A nanobody against orotidine 5'-phosphate decarboxylase

A phenylalanine on a helix, its ring surrounded by binder side chains, was the most distinctive residue of this site on bacterial orotidine 5'-phosphate decarboxylase. The binder was a 121-residue nanobody. All structures and binding outcomes here were computed rather than measured.

Target sequence: MLDPRDRLIVGLDLPARAAAEELVANLGDAVGIYKIGMQLTFSGGFGLVRDLTDAGKSVFLDMKLLDIPNTVAGAVEAIAATGADFTTIHAYPQAMRAAVSARGDSGLKLLGVTVLTSLDDGDLSEAGYQGDLRDLVLRRAEQAAEIGMDGLICSPKEVAAIRAAVGDALELITPGIRPAGSDAGDQKRAATPSTAIRDGADRVVVARPITRAENPRAVAEAIVEEIGTAA

Starting nanobody: QVQLQESGGGLVQAGGSLRLSCAASGRTSDTIPMGWFRQAPGTEREFVAAIFVNGDIQYYADSVKGRFTISIDKAKNTVYLQMNSLKPEDTAVYYCAALVVEDGGELVSYWGQGTQVTVSS

Numbering ran sequentially along each chain and followed no antibody scheme. The phenylalanine, target Phe42, initially met binder Pro33, Phe37, Ala97, Leu99 and Trp111, while the binder's CDR2 lay along the target loop from Lys64 to Asp67. Each variant was made from, and compared with, the incumbent, the best design up to that point.

(1) A97F was annotated as affinity-reducing in the prediction. Ala97 in CDR3 had rested against target Phe42, and with phenylalanine in its place no reliable binding mode emerged. The space beside the target ring probably accommodated a methyl group but not a second ring.

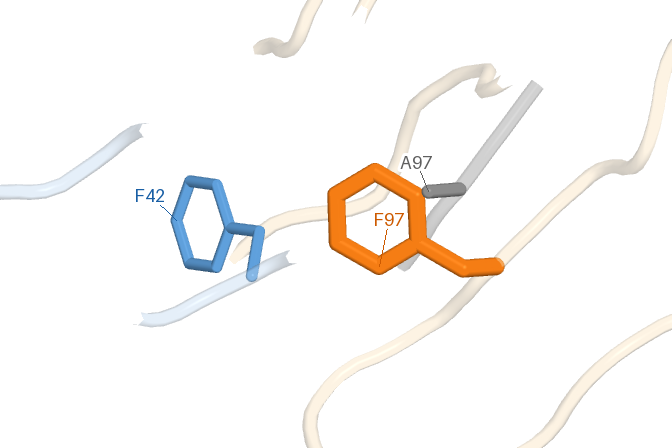
A97F beside target Phe42, with the old side chain gray, the new one orange and the target blue. Only one of the repeated predictions is pictured each time, with dashes for its possible hydrogen bonds; the text counts only contacts that most of the models share.

(2) The model in this case carried I32L/P33I/G35F/A50G, which appeared to impair binding severely. In CDR1, Ile32 had covered target Leu65 and Ala75, and Pro33 had met Phe42, which binder Gly35 and Ala50 only grazed. The variant could not be placed with confidence. Crowding by the new Phe35 was plausible, but no change was isolated.

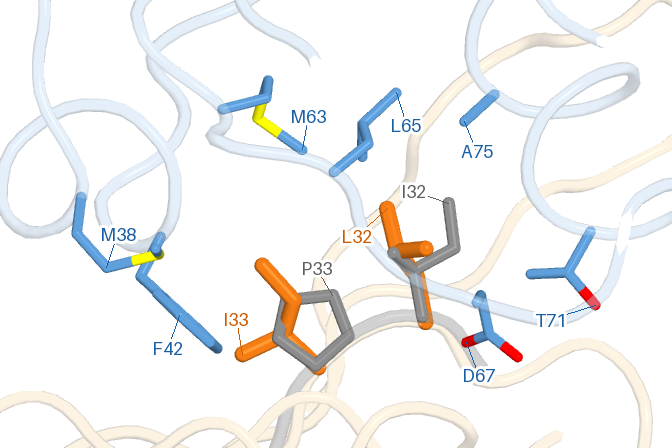
I32L and P33I overlaid on the incumbent's pose, near target Phe42, Leu65 and Ala75.

(3) With P33Q on the binder, predicted affinity increased relative to the incumbent. Gln33 kept proline's contact with target Phe42, reached Met38 and hydrogen-bonded to the backbone of Met63, while binder Leu99 gained target Phe46. The longer side chain seemed to lie along nonpolar surface and deliver its amide to a polar partner. The change was carried forward.

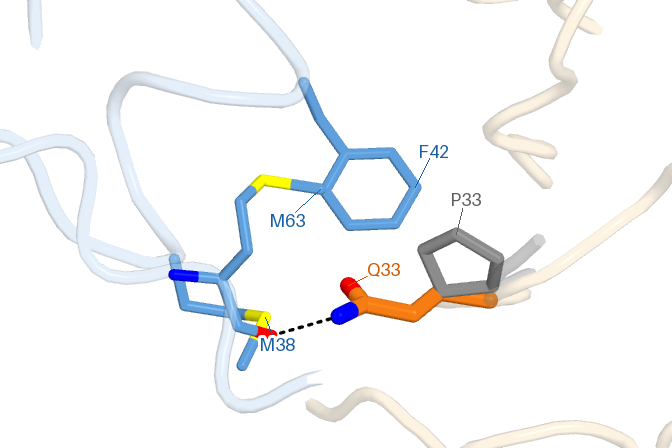
P33Q with target Met38, Phe42 and Met63.

(4) For M34F, predicted binding stayed put, and the change was not kept. Either side chain at this CDR1 position only brushed target Phe42, so the ring presumably had little to add. New contacts from binder Glu44 to target Pro15 and binder Tyr59 to target His90 brought no evident benefit.

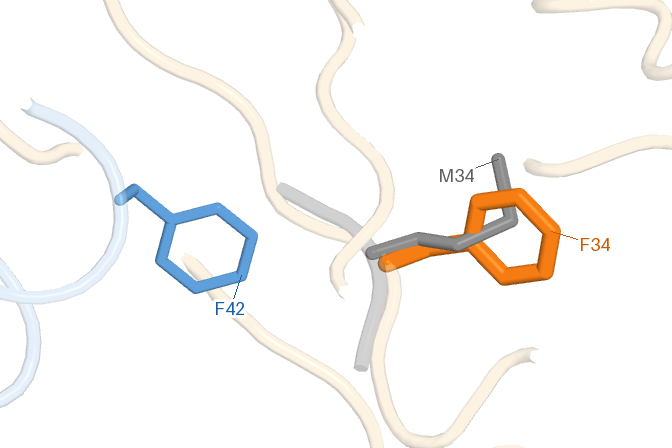
M34F near target Phe42.

(5) The S29Q/N54F/L99Q/L107Y variant was expected to bind far less avidly than the incumbent. Binder Ser29 had been peripheral, but Asn54 had hydrogen-bonded to target Asp67. In CDR3, Leu99 had covered target Thr41, Phe42, Phe46 and Met63, and Leu107 had met target Phe46, Ala78 and Ile79. No dependable complex resulted, perhaps because a polar pairing and a hydrophobic patch were disturbed together.

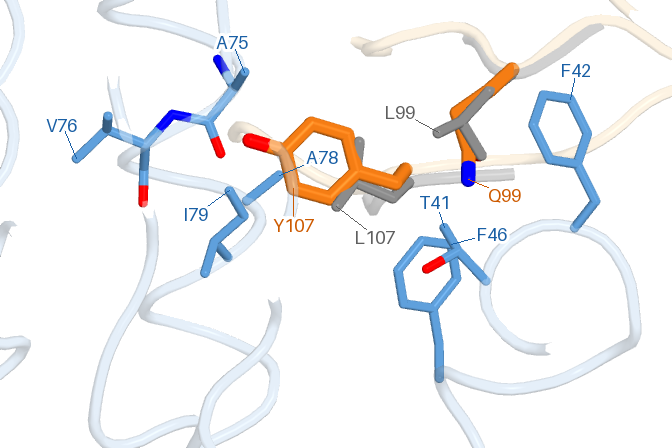
L99Q and L107Y overlaid on the incumbent's pose, near target Phe42, Phe46, Ala78 and Ile79.

(6) L99I was annotated as affinity-enhancing in the model and was retained. Ile99 held target Thr41, Phe42 and Phe46 but released Met63. Binder Ala50 gained target Phe42 and binder Val101 gained target Ala78, although Gln33 lost target Met38. Branching closer to the backbone may have let the neighboring surfaces settle more closely.

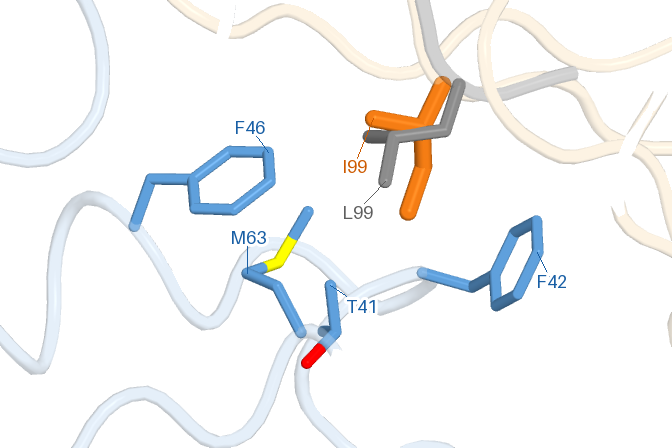
L99I with target Thr41, Phe42, Phe46 and Met63.

(7) Q33V, as modeled, appeared to impair binding greatly. Binder Gln33 had touched target Phe42 and bonded to the Met63 backbone, whereas the valine variant found no convincing placement. Valine is shorter, branches near the backbone and lacks the amide, and any of these differences may have mattered in this background.

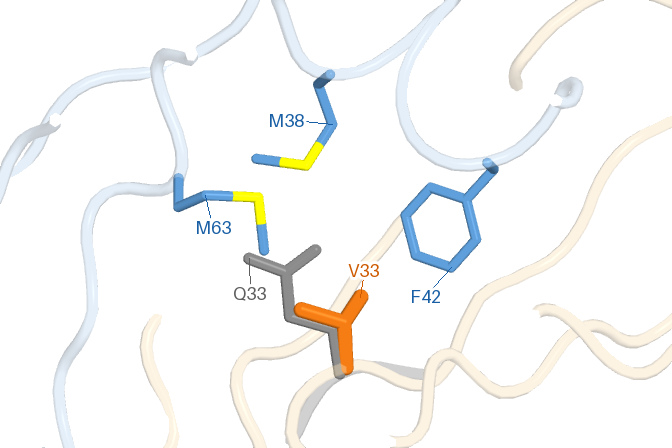
Q33V overlaid on the incumbent's pose, with target Met38, Phe42 and Met63.

(8) With Y59K on the binder, computed affinity decreased. Tyr59 in CDR2 had lain against target Met38 and Lys64 and hydrogen-bonded to His90. Lysine kept only Met38, with which binder Phe47 lost contact. A flexible cation probably replaced neither ring nor hydroxyl, and may have been repelled by target Lys64.

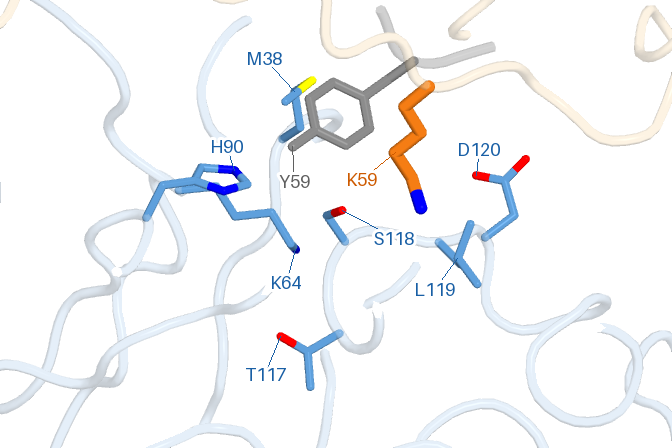
Y59K with target Met38, Lys64, His90 and Thr117 through Asp120.

(9) The V101I variant was predicted to bind more avidly and became the incumbent. Ile101 in CDR3 kept target Gly74 and Ala75 but gave up Ala78. Elsewhere, binder Ser109 closed against target Phe42, and binder Trp111 bonded to that residue's backbone. The benefit of the extra carbon may therefore have come indirectly, through a shift in seating.

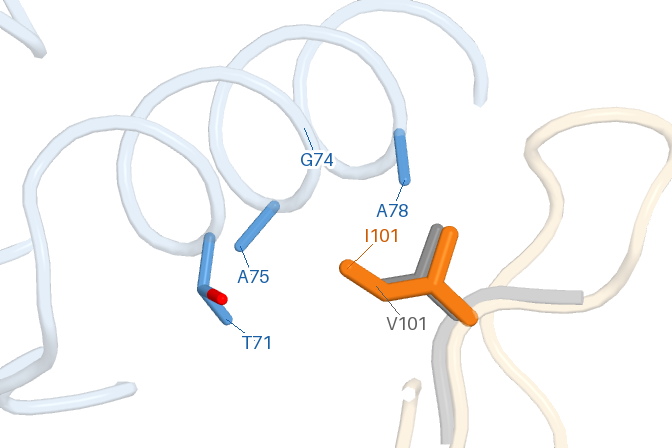
V101I with target Thr71, Gly74, Ala75 and Ala78.

(10) The computed annotation for Q33I/I57F/Q58T/V108Y was strongly affinity-reducing. The binder adopted a different pose, in which Ile33 met target Phe42 and Phe46 without the bond to Met63. Binder position 57 left target Leu66 for Met63, Leu65, Thr71 and Ala75, while positions 58 and 108 made little or no contact. The new packing apparently failed to compensate for the old arrangement, though no single change could be blamed.

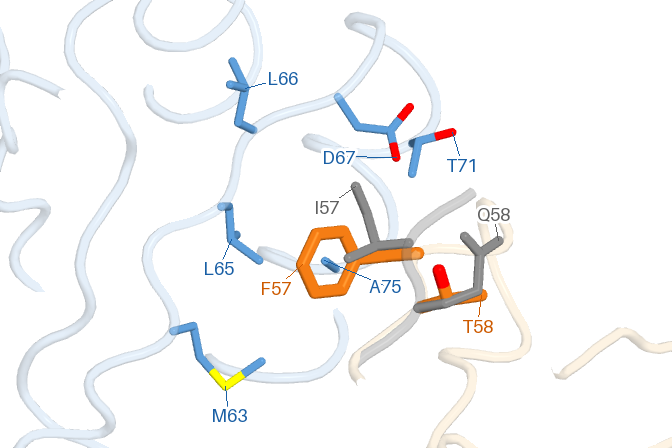
I57F and Q58T, with the incumbent overlaid on the variant's pose, near target Met63, Leu65, Leu66 and Thr71.

(11) Modeled next was I99D, which appeared to impair binding sharply. Binder Ile99 had sat against target Thr41, Phe42 and Phe46, and aspartate left no trustworthy complex. Stripping water from a carboxylate to bury it beside aromatic rings was the likely cost.

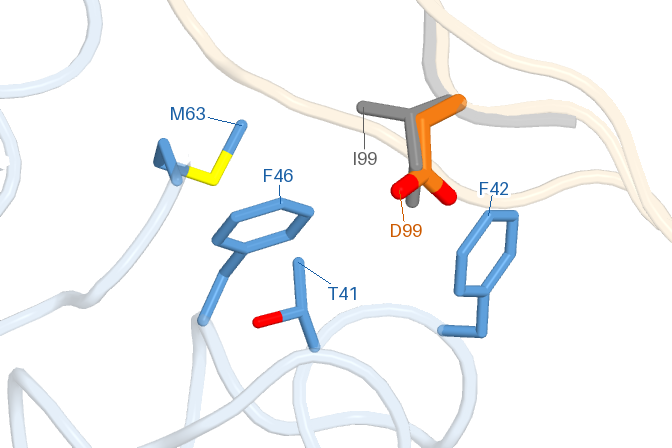
I99D overlaid on the incumbent's pose, with target Thr41, Phe42, Phe46 and Met63.

(12) With I32L on the binder, predicted affinity roughly matched that of the incumbent, which remained in place. Ile32 by now only skimmed target Met63, Leu65, Asp67, Thr71 and Ala75. Leucine made firmer contact with Ala75, seemingly too small a gain to matter alone.

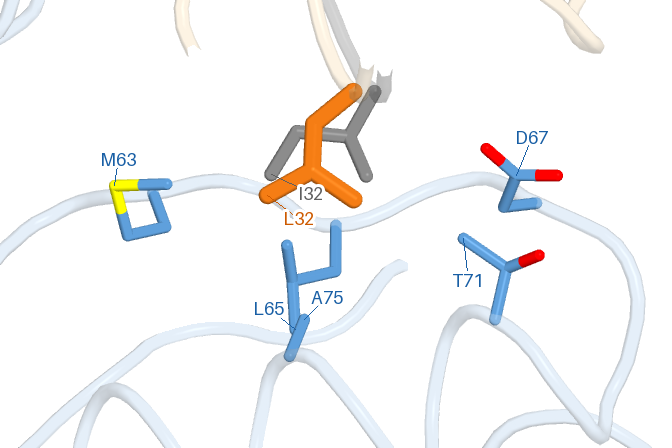
I32L with target Met63, Leu65, Asp67, Thr71 and Ala75.

(13) For T31I/I32L/M34V/F52Y, predicted binding went up, and all four changes were kept. Tyr52 in CDR2 retained target Lys64 and Leu65, released Leu66 and bonded to the Met63 backbone, which binder Gln33 relinquished while regaining target Met38. Binder Leu32 covered target Leu65 and Ala75, whereas Ile31 and Val34 had little or no contact. The backbones of framework Arg45 and Phe47 bonded to target Gln39, and binder Ala50 lost its packing. The added hydroxyl offered an attractive explanation, but it was never tested alone.

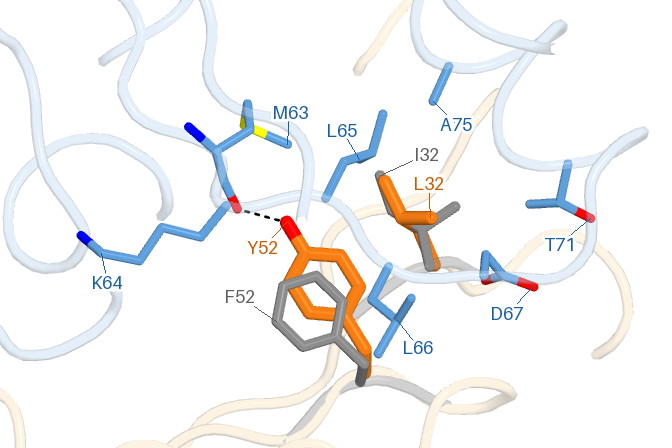
F52Y and I32L with target Met63 through Asp67, Thr71 and Ala75.

(14) The Q33F variant was expected to bind much less avidly than the incumbent. Phe33 kept target Met38 and Phe42 and added Met63. However, binder Tyr52 lost its bond to Met63 and its contact with target Lys64, and binder Phe47 lost its bond to target Gln39. The bulky ring probably gained its packing at the expense of other residues.

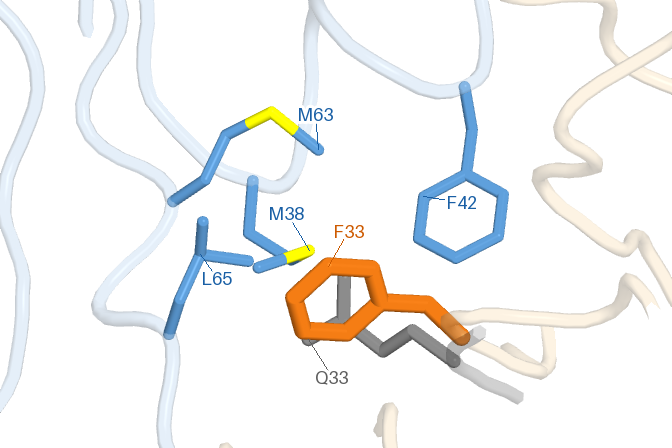
Q33F with target Met38, Phe42, Met63 and Leu65.

(15) Q33I/G55S/G104N/E106R was annotated as affinity-neutral in the prediction and was not adopted. Ile33 kept target Phe42 but lost Met38, while Ser55 in CDR2 touched target Leu66 and bonded to its backbone. Binder Tyr52 traded target Leu65 for Met38, Tyr59 lost its bond to the target Lys64 backbone, and binder positions 104 and 106 made no lasting contact. Glutamine was thus replaceable here, perhaps because Tyr52 now served target Met63, or because Ser55 offset a loss.

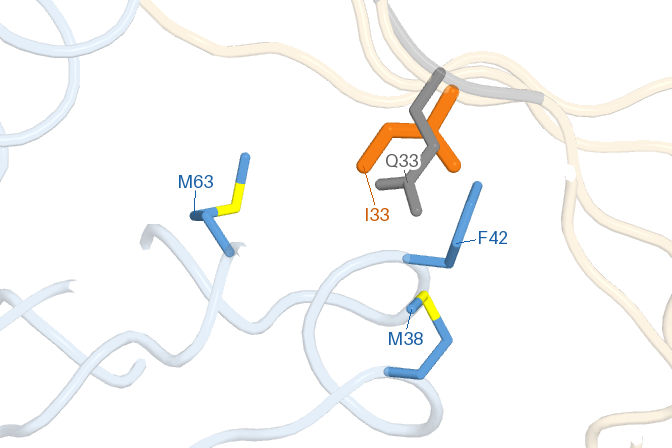
Q33I with target Met38, Phe42 and Met63.

(16) I101L, as modeled, appeared to leave binding essentially unaffected and was not kept. Leu101 retained target Ala75 and added Gly74. Gains and losses elsewhere seemed to balance: binder Gln33, for example, recovered its bond to target Met63 but left Phe42. This helix face apparently accepted either isomer.

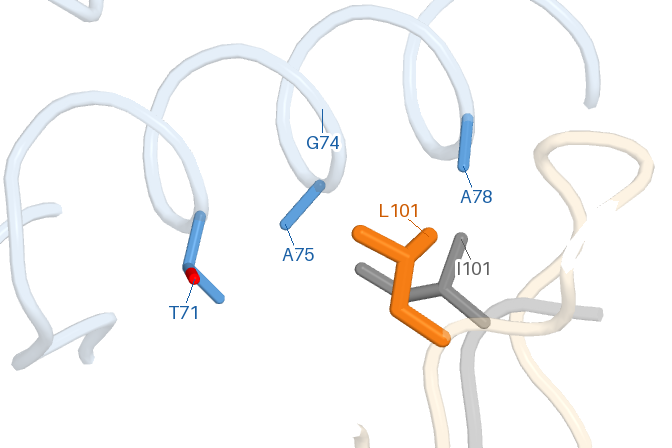
I101L with target Thr71, Gly74, Ala75 and Ala78.

The best design was variant 13, which carried T31I/I32L/P33Q/M34V/F52Y/L99I/V101I. It had a confidently modeled interface and was predicted to bind far better than the starting nanobody.

Final sequence: QVQLQESGGGLVQAGGSLRLSCAASGRTSDILQVGWFRQAPGTEREFVAAIYVNGDIQYYADSVKGRFTISIDKAKNTVYLQMNSLKPEDTAVYYCAAIVIEDGGELVSYWGQGTQVTVSS

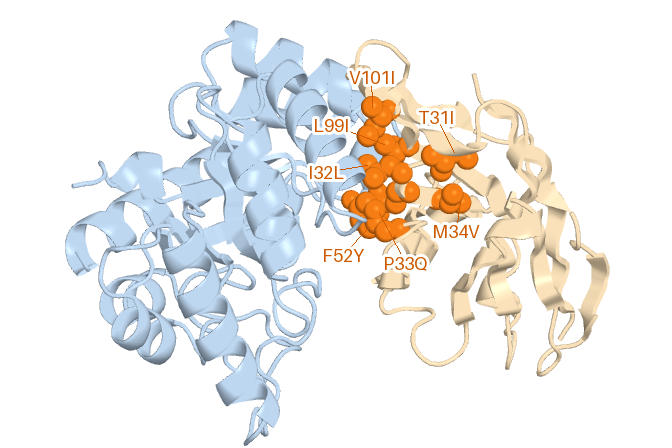
The final complex, with the target pale blue, the binder pale orange and side chains that differ from the start as orange spheres.

The predictions favored a closely fitted, largely nonpolar enclosure for target Phe42 and Phe46. On the binder this meant a small residue at 97 and an aliphatic one, preferably isoleucine, at 99, alongside Phe37, Leu107 and Trp111. Isoleucine or leucine at 101 and at 32 suited the helix around target Ala75.

Toward the target loop, the favored side chains combined packing with hydrogen bonding. Binder Tyr59 reached target Lys64 and His90, Asn54 paired with target Asp67, and Gln33 or Tyr52 bonded to the target Met63 backbone. Glutamine was the best-supported choice at 33, with isoleucine tolerated in only one combination. The predictions disfavored phenylalanine at 33 or 97, valine at 33 in the background tested, aspartate at 99 and lysine at 59.